# A helical minibinder against a Dyadobacter single-stranded DNA-binding protein

A phenylalanine on a β-strand, in the company of isoleucines and lysines, marks this site on the single-stranded DNA-binding protein of Dyadobacter. The binder was an 83-residue design with two helices. All structures and effects described here were computed, with each model judged at its interface, and none was measured.

Target: MKQIQIIGNIGKDATLHSTNGREFVRCSVAASEKWKVGEETKEKTDWFSVFVNQKSLLSYLKKGTSVFVQGELSVTVRRDDSSGHYVADLKINADKVKLLSAANNGQQAGSAAMPAAPAAPGSPGDEGDDLPF

Starting binder: SALADEIAFLRELLAEAEEIMEDLRAQLAAIAAGGSSDEEEEEERESIEQLLRQVQAQYRRNQRRLRELQAELRRQQRGSSSS

This is the structural model for those sequences.
Amino acid sequence: MKQIQIIGNIGKDATLHSTNGREFVRCSVAASEKWKVGEETKEKTDWFSVFVNQKSLLSYLKKGTSVFVQGELSVTVRRDDSSGHYVADLKINADKVKLLSAANNGQQAGSAAMPAAPAAPGSPGDEGDDLPF
Amino acid sequence: SALADEIAFLRELLAEAEEIMEDLRAQLAAIAAGGSSDEEEEEERESIEQLLRQVQAQYRRNQRRLRELQAELRRQQRGSSSS
Repeated sequence: MKQIQIIGNIGKDATLHSTNGREFVRCSVAASEKWKVGEETKEKTDWFSVFVNQKSLLSYLKKGTSVFVQGELSVTVRRDDSSGHYVADLKINADKVKLLSAANNGQQAGSAAMPAAPAAPGSPGDEGDDLPF
Repeated sequence: SALADEIAFLRELLAEAEEIMEDLRAQLAAIAAGGSSDEEEEEERESIEQLLRQVQAQYRRNQRRLRELQAELRRQQRGSSSS
């Protein structure tokens, strides 16, 4: 069993999905790391696809909400035909999702705009969606 | 009331954050008890410490917001608009 813990901000409102008669919530979470080089602050953002079996969270997982996520990490590597580079798809089957902020608190100074989620080359529900992890 | 609902929600956020911080601190203590000093364990320690700092920062913001709302609720319950 592989476990990961992240804290990040939701990129866009979560969506409800149904697969094999099971309902689950999917959202994108941007996890950022900041560090200093001299007087400059550097920042790196990783995007995770988070899958949550608790559909009651759908109304709370809004764009800009800060969340703690703990769950099973699944990483797949694919070649992006448009760039010719290999890219990692980061997925978390969440065991625990906790809200750290209300959406209103995310609009204060210092809670800066999140970078846009990278577009996946496949469409929703492509042939890779029902991988077991 | 809307204020009372927001206060209750913030109290839930604070309680959840306290639980996460306790867990992260326990993880750090377990690493320290192992006595290892290799680079991979140092990176894991730093990652957990960053998570802890992020939770603590959000916890302090929510505490301040809660105090503000509690004070506003007391003002509304007195029905006074004058100081």

In the starting template, binder helix 1 lay against target F68 and K98, with F9 and L13 reaching toward L99. Helix 2 covered target Q5 to I7 and the loop at L100.

## 1. E16Y+I20M+L51F

Predicted binding was sharply reduced by E16Y+I20M+L51F. In the template, E16 formed a salt bridge with target K98, I20 rested on F68 and K98, and L51 covered Q5 to I7. The mutant could not be placed reliably, so lost charge and added bulk could not be told apart.

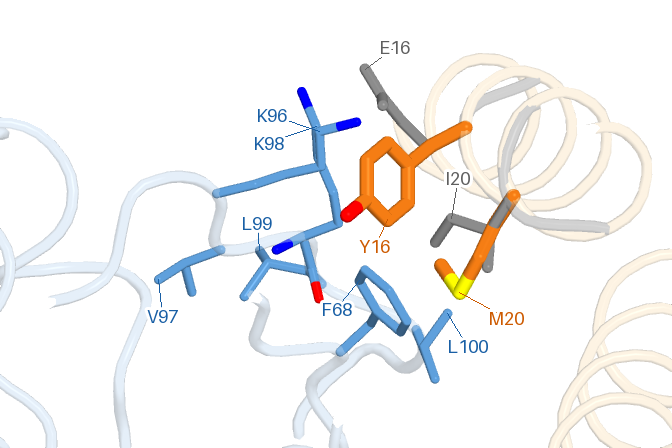
E16Y and I20M overlaid on the earlier pose near target F68 and K98, with old side chains gray, new ones orange and target residues blue. Here and below, any dashes link polar atoms that lie close in one sampled model; the discussion ignores those that don't recur across predictions.

## 2. A8P+E12M

A8P+E12M was predicted to be tolerated. Neither helix 1 position had held a steady contact. M12 only grazed target L99, and a new salt bridge from binder E19 to K98 brought no clear benefit.

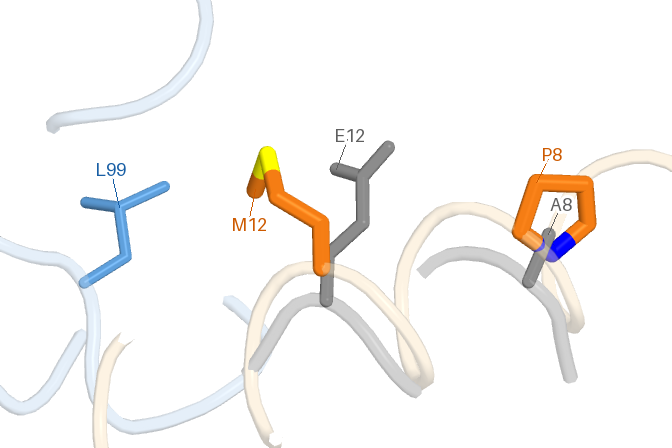
E12M and A8P, with target L99.

## 3. A8P+I20V+Q58I

Computed binding went up with A8P+I20V+Q58I, which became the template. P8 stayed off the interface, and V20 still packed against target F68 and K98. On helix 2, Q58 had touched L100 and S101, whereas I58 met L100 alone, plausibly a better match for that leucine. Binder L13 also gained L100 and E19 paired with K98, while F9 left L99 and E16 kept only its salt bridge. No single mutation could be credited.

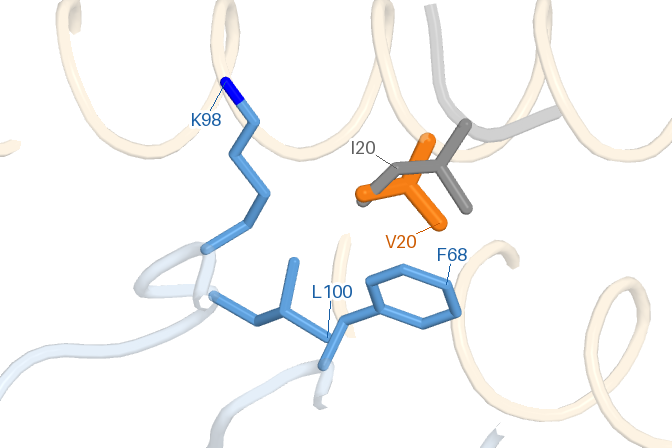
I20V beside target F68, K98 and L100.

## 4. Q27T+L51V+R61I

Q27T+L51V+R61I was predicted to be severely damaging, and no dependable pose emerged. Q27 had hydrogen-bonded to target Q5, L51 had covered Q5 to I7, and R61 had only brushed Q108. The shorter threonine and valine may have fallen short of that strand.

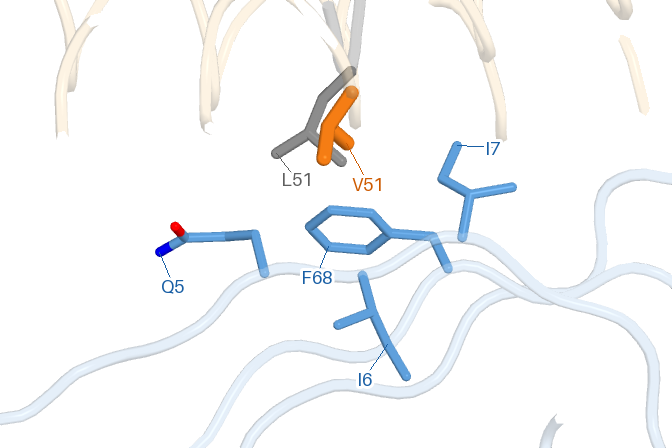
L51V with target Q5, I6, I7 and F68.

## 5. L13V+V20E+D23V

With L13V+V20E+D23V, computed binding dropped steeply and the pose became uncertain. L13 had spanned target L99 to A102, V20 had sat on F68 and K98, and D23 had paired with K96. A shortened side chain, a charge beside the phenyl ring or the missing acid could each have contributed.

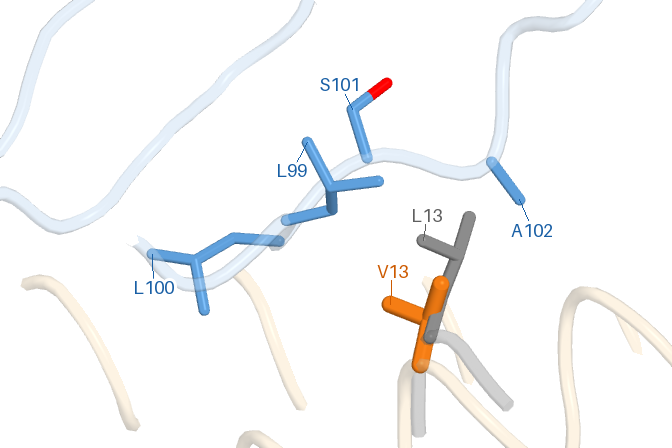
L13V with target L99 to A102.

## 6. E16G+L24I+L51F

E16G+L24I+L51F greatly reduced predicted binding. Glycine gave up the salt bridge to target K98, and I24 lost a faint touch on Q5. F51 kept the leucine's partners and added F68, but the binder shifted. Although F9 regained L99, Q54 came off I7 and V55 off L100. The ring may have been too bulky for helix 2 to seat as before.

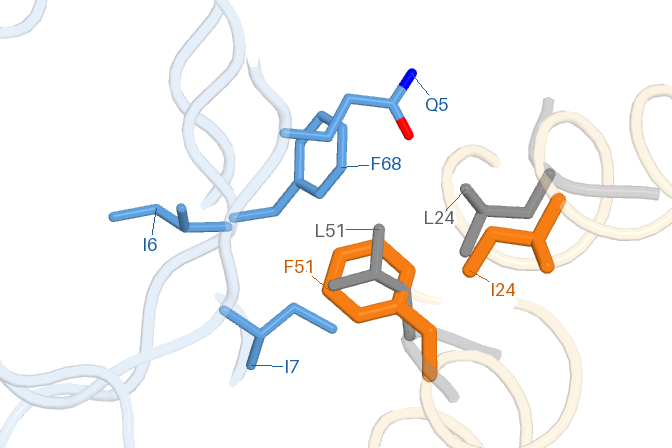
L51F and L24I with target Q5, I6, I7 and F68.

## 7. E16N+A17G

E16N+A17G was predicted to be advantageous and was carried forward as the template. Where E16 had made a salt bridge with target K98, N16 packed against that lysine and hydrogen-bonded to the L99 backbone. G17, like the alanine, scarcely reached L100, and binder D23 lost its bridge to K96. A short amide suits an exposed main chain, so the new bond was a plausible cause, though the mutations were not separated.

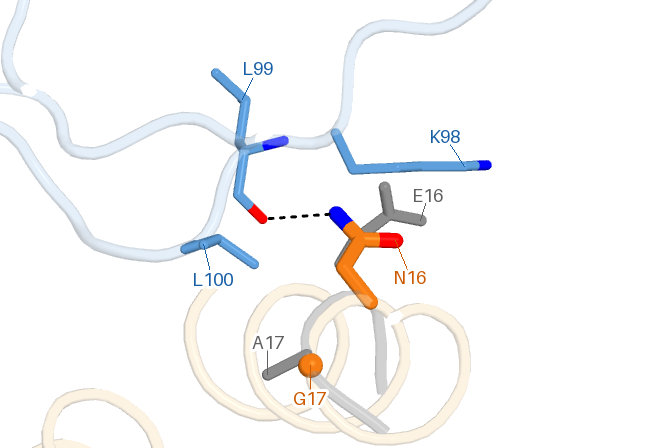
E16N and A17G beside target K98, L99 and L100.

## 8. L13F+N16Q

L13F+N16Q left predicted binding essentially unchanged. F13 covered target L99 to A102 as leucine had, and Q16 preserved the backbone hydrogen bond while also packing on L99. Binder D23 recovered K96, and F9 let go of Y60 and A102. Either amide seemed to serve, and the template stayed.

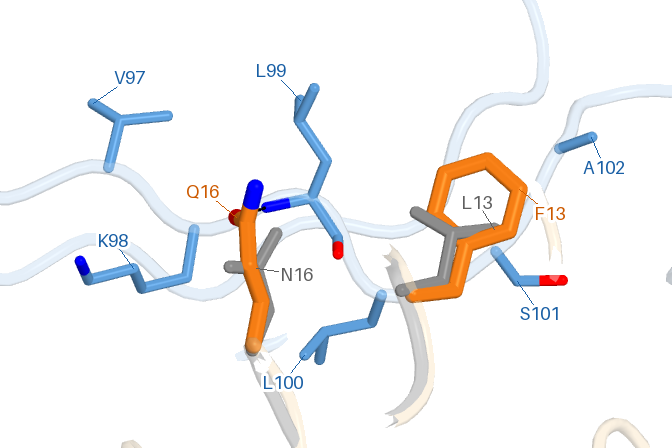
L13F and N16Q along target V97 to A102.

## 9. G17W+D23K+Q54V

Computed binding fell a long way with G17W+D23K+Q54V, which gave no trustworthy placement. G17 had lain near target L100, D23 loosely near Q5, F68, Q70 and K96, and Q54 on I7. Tryptophan may have lacked room, or the new lysine may have repelled K96.

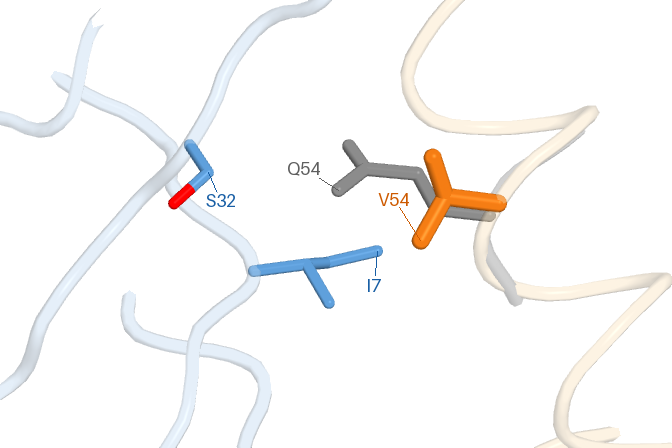
Q54V overlaid on the earlier pose, with target I7 and S32.

## 10. L24I+I48L+L51Y

L24I+I48L+L51Y was predicted to be damaging. Positions 24 and 48 made only glancing contacts before and after. Y51 held target I6 and I7 but lost Q5, and binder Q54 and V55 again left I7 and L100. A new hydrogen bond from binder S47 to E33 did not compensate, and suspicion fell once more on a ring at 51.

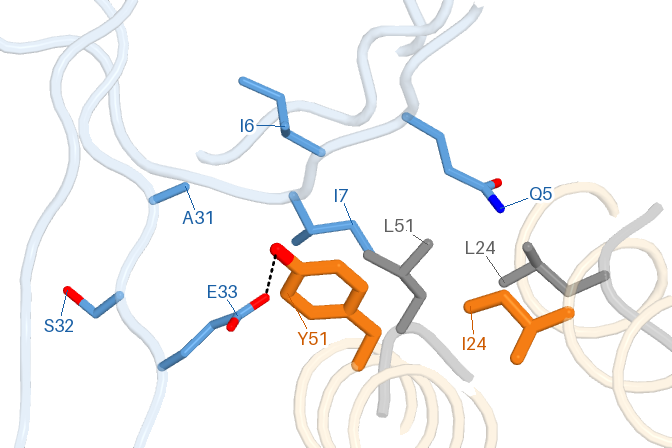
L51Y and L24I with target Q5 to I7 and A31 to E33.

## 11. F9P+G34A

Predicted binding held level with F9P+G34A. F9 had leaned on target Y60 and A102, whereas proline made no lasting contact, and position 34 was uninvolved either way. That aromatic contact therefore looked dispensable.

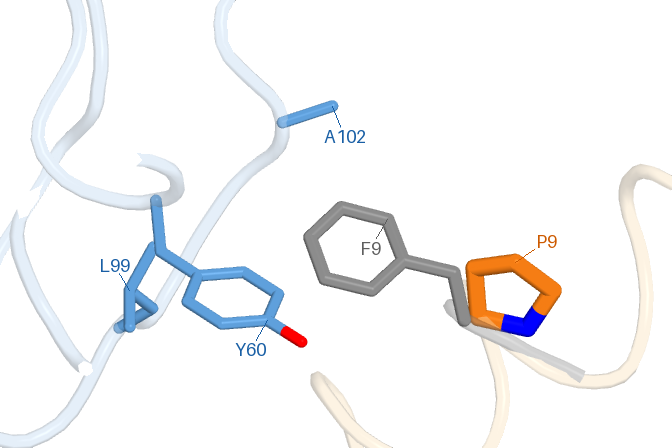
F9P with target Y60, L99 and A102.

## 12. E6A+E12M+E46R

E6A+E12M+E46R made no clear difference to computed binding. None of these glutamates had steadily touched the target, and of their replacements only M12 brushed L99. The sizeable change in charge probably lay too far from the interface to matter.

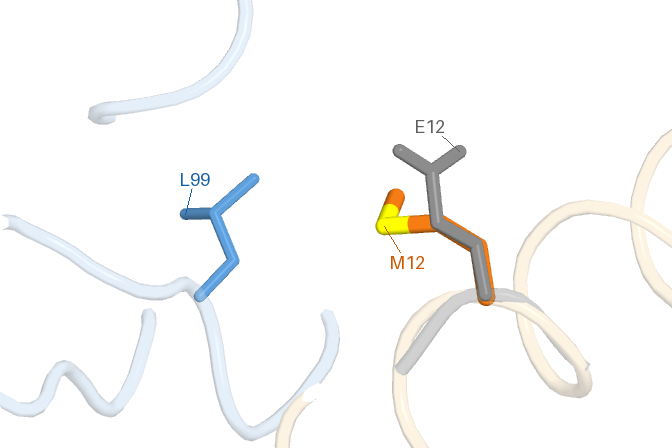
E12M near target L99.

## 13. Q54M+G79A

Q54M+G79A was tolerated in the prediction. Methionine lay on target I7 just as glutamine had, suggesting that the amide was unnecessary there. Position 79, near the binder's C-terminus, remained clear of the target.

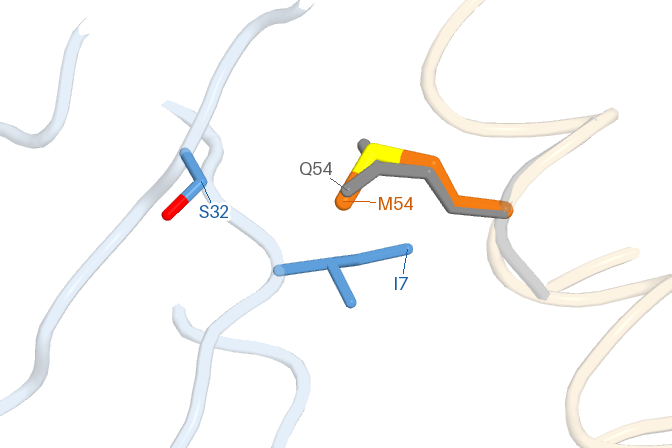
Q54M with target I7 and S32.

## 14. L13F+V20A

Predicted binding was heavily reduced by L13F+V20A. F13 retained target L99 to A102, but A20 no longer reached F68 or K98. Binder F9 also lost A102, and V55 lost L100. Since F13 had been accepted in mutant 8, albeit alongside Q16, the shrunken side chain at 20 was the likelier cause.

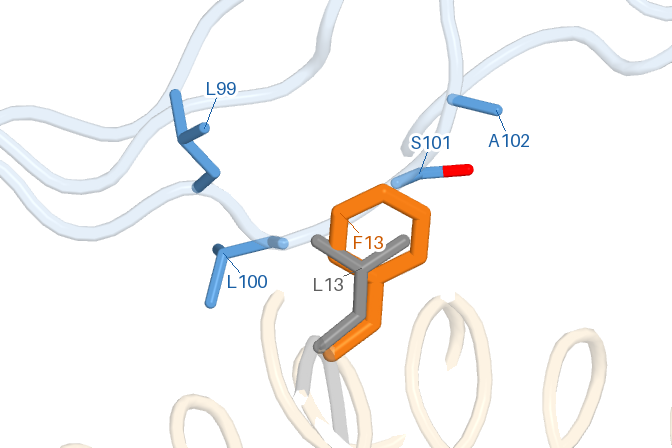
L13F against target L99 to A102.

## 15. L51M+Q54S

Computed binding stayed about the same with L51M+Q54S. M51 kept target Q5 to I7 and extended to F68, while S54 hardly met I7 and binder V55 lost L100. Flexible methionine presumably fitted where rigid rings had not. The weakened contacts at 54 and 55 also suggested that losing them did not by itself explain the earlier declines.

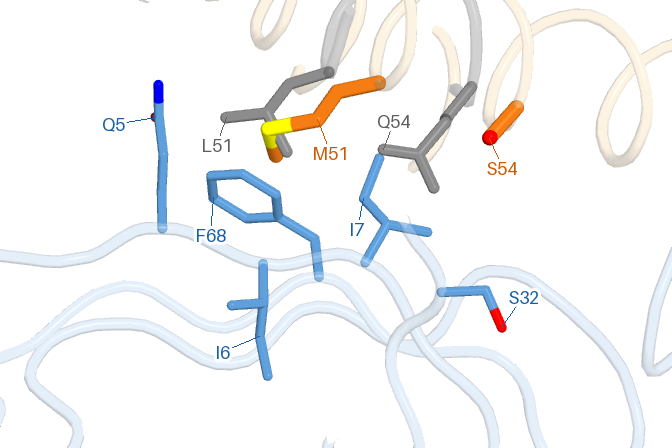
L51M and Q54S with target Q5, I6, I7, S32 and F68.

## 16. L13Y+L51F

L13Y+L51F lowered predicted binding. Y13 kept the leucine's contacts with target L99 to A102, but F51 lost I6. Binder F9, Q54 and V55 parted from A102, I7 and L100, respectively. Every mutant with a ring at 51 had fared worse, pointing to F51, although the tyrosine could not be excluded.

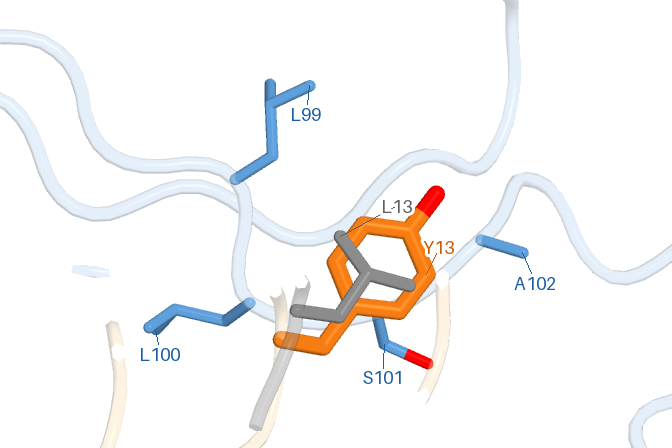
L13Y against target L99 to A102.

## The resulting design

Mutant 7 was the best overall, carrying A8P+E16N+A17G+I20V+Q58I relative to the start. Its predicted binding was greatly improved, and its interface was modelled with confidence.

Final binder: SALADEIPFLRELLANGEEVMEDLRAQLAAIAAGGSSDEEEEEERESIEQLLRQVQAIYRRNQRRLRELQAELRRQQRGSSSS

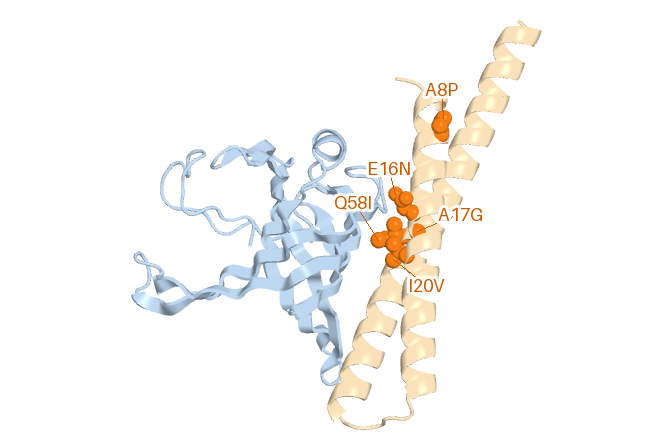
The final complex, with the target pale blue, the binder pale orange and the side chains that differ from the start as orange spheres.

## What this target wants

The predictions favored a largely nonpolar interface held by a few polar contacts, though mutations always came in groups, so each assignment is an inference. On binder helix 1, position 20 suited valine or isoleucine against target F68 and K98. Position 13 took leucine or phenylalanine over L99 to A102, and position 16 favored an amide bonded to the L99 backbone, with binder E19 pairing with K98.

On helix 2, position 51 suited leucine or methionine over target Q5 to I7, and the best design had isoleucine at 58 against L100. It also kept hydrogen bonds from binder Q27 to Q5, and from N62 to N105 and the L100 backbone. Positions 9 and 54 were more forgiving.

The predictions argued most consistently against aromatic rings at 51, and then against alanine at 20. Valine at 13 or 51, glutamate or methionine at 20, tryptophan at 17 and lysine at 23 also warranted caution, having appeared only in mutants that could not be reliably placed.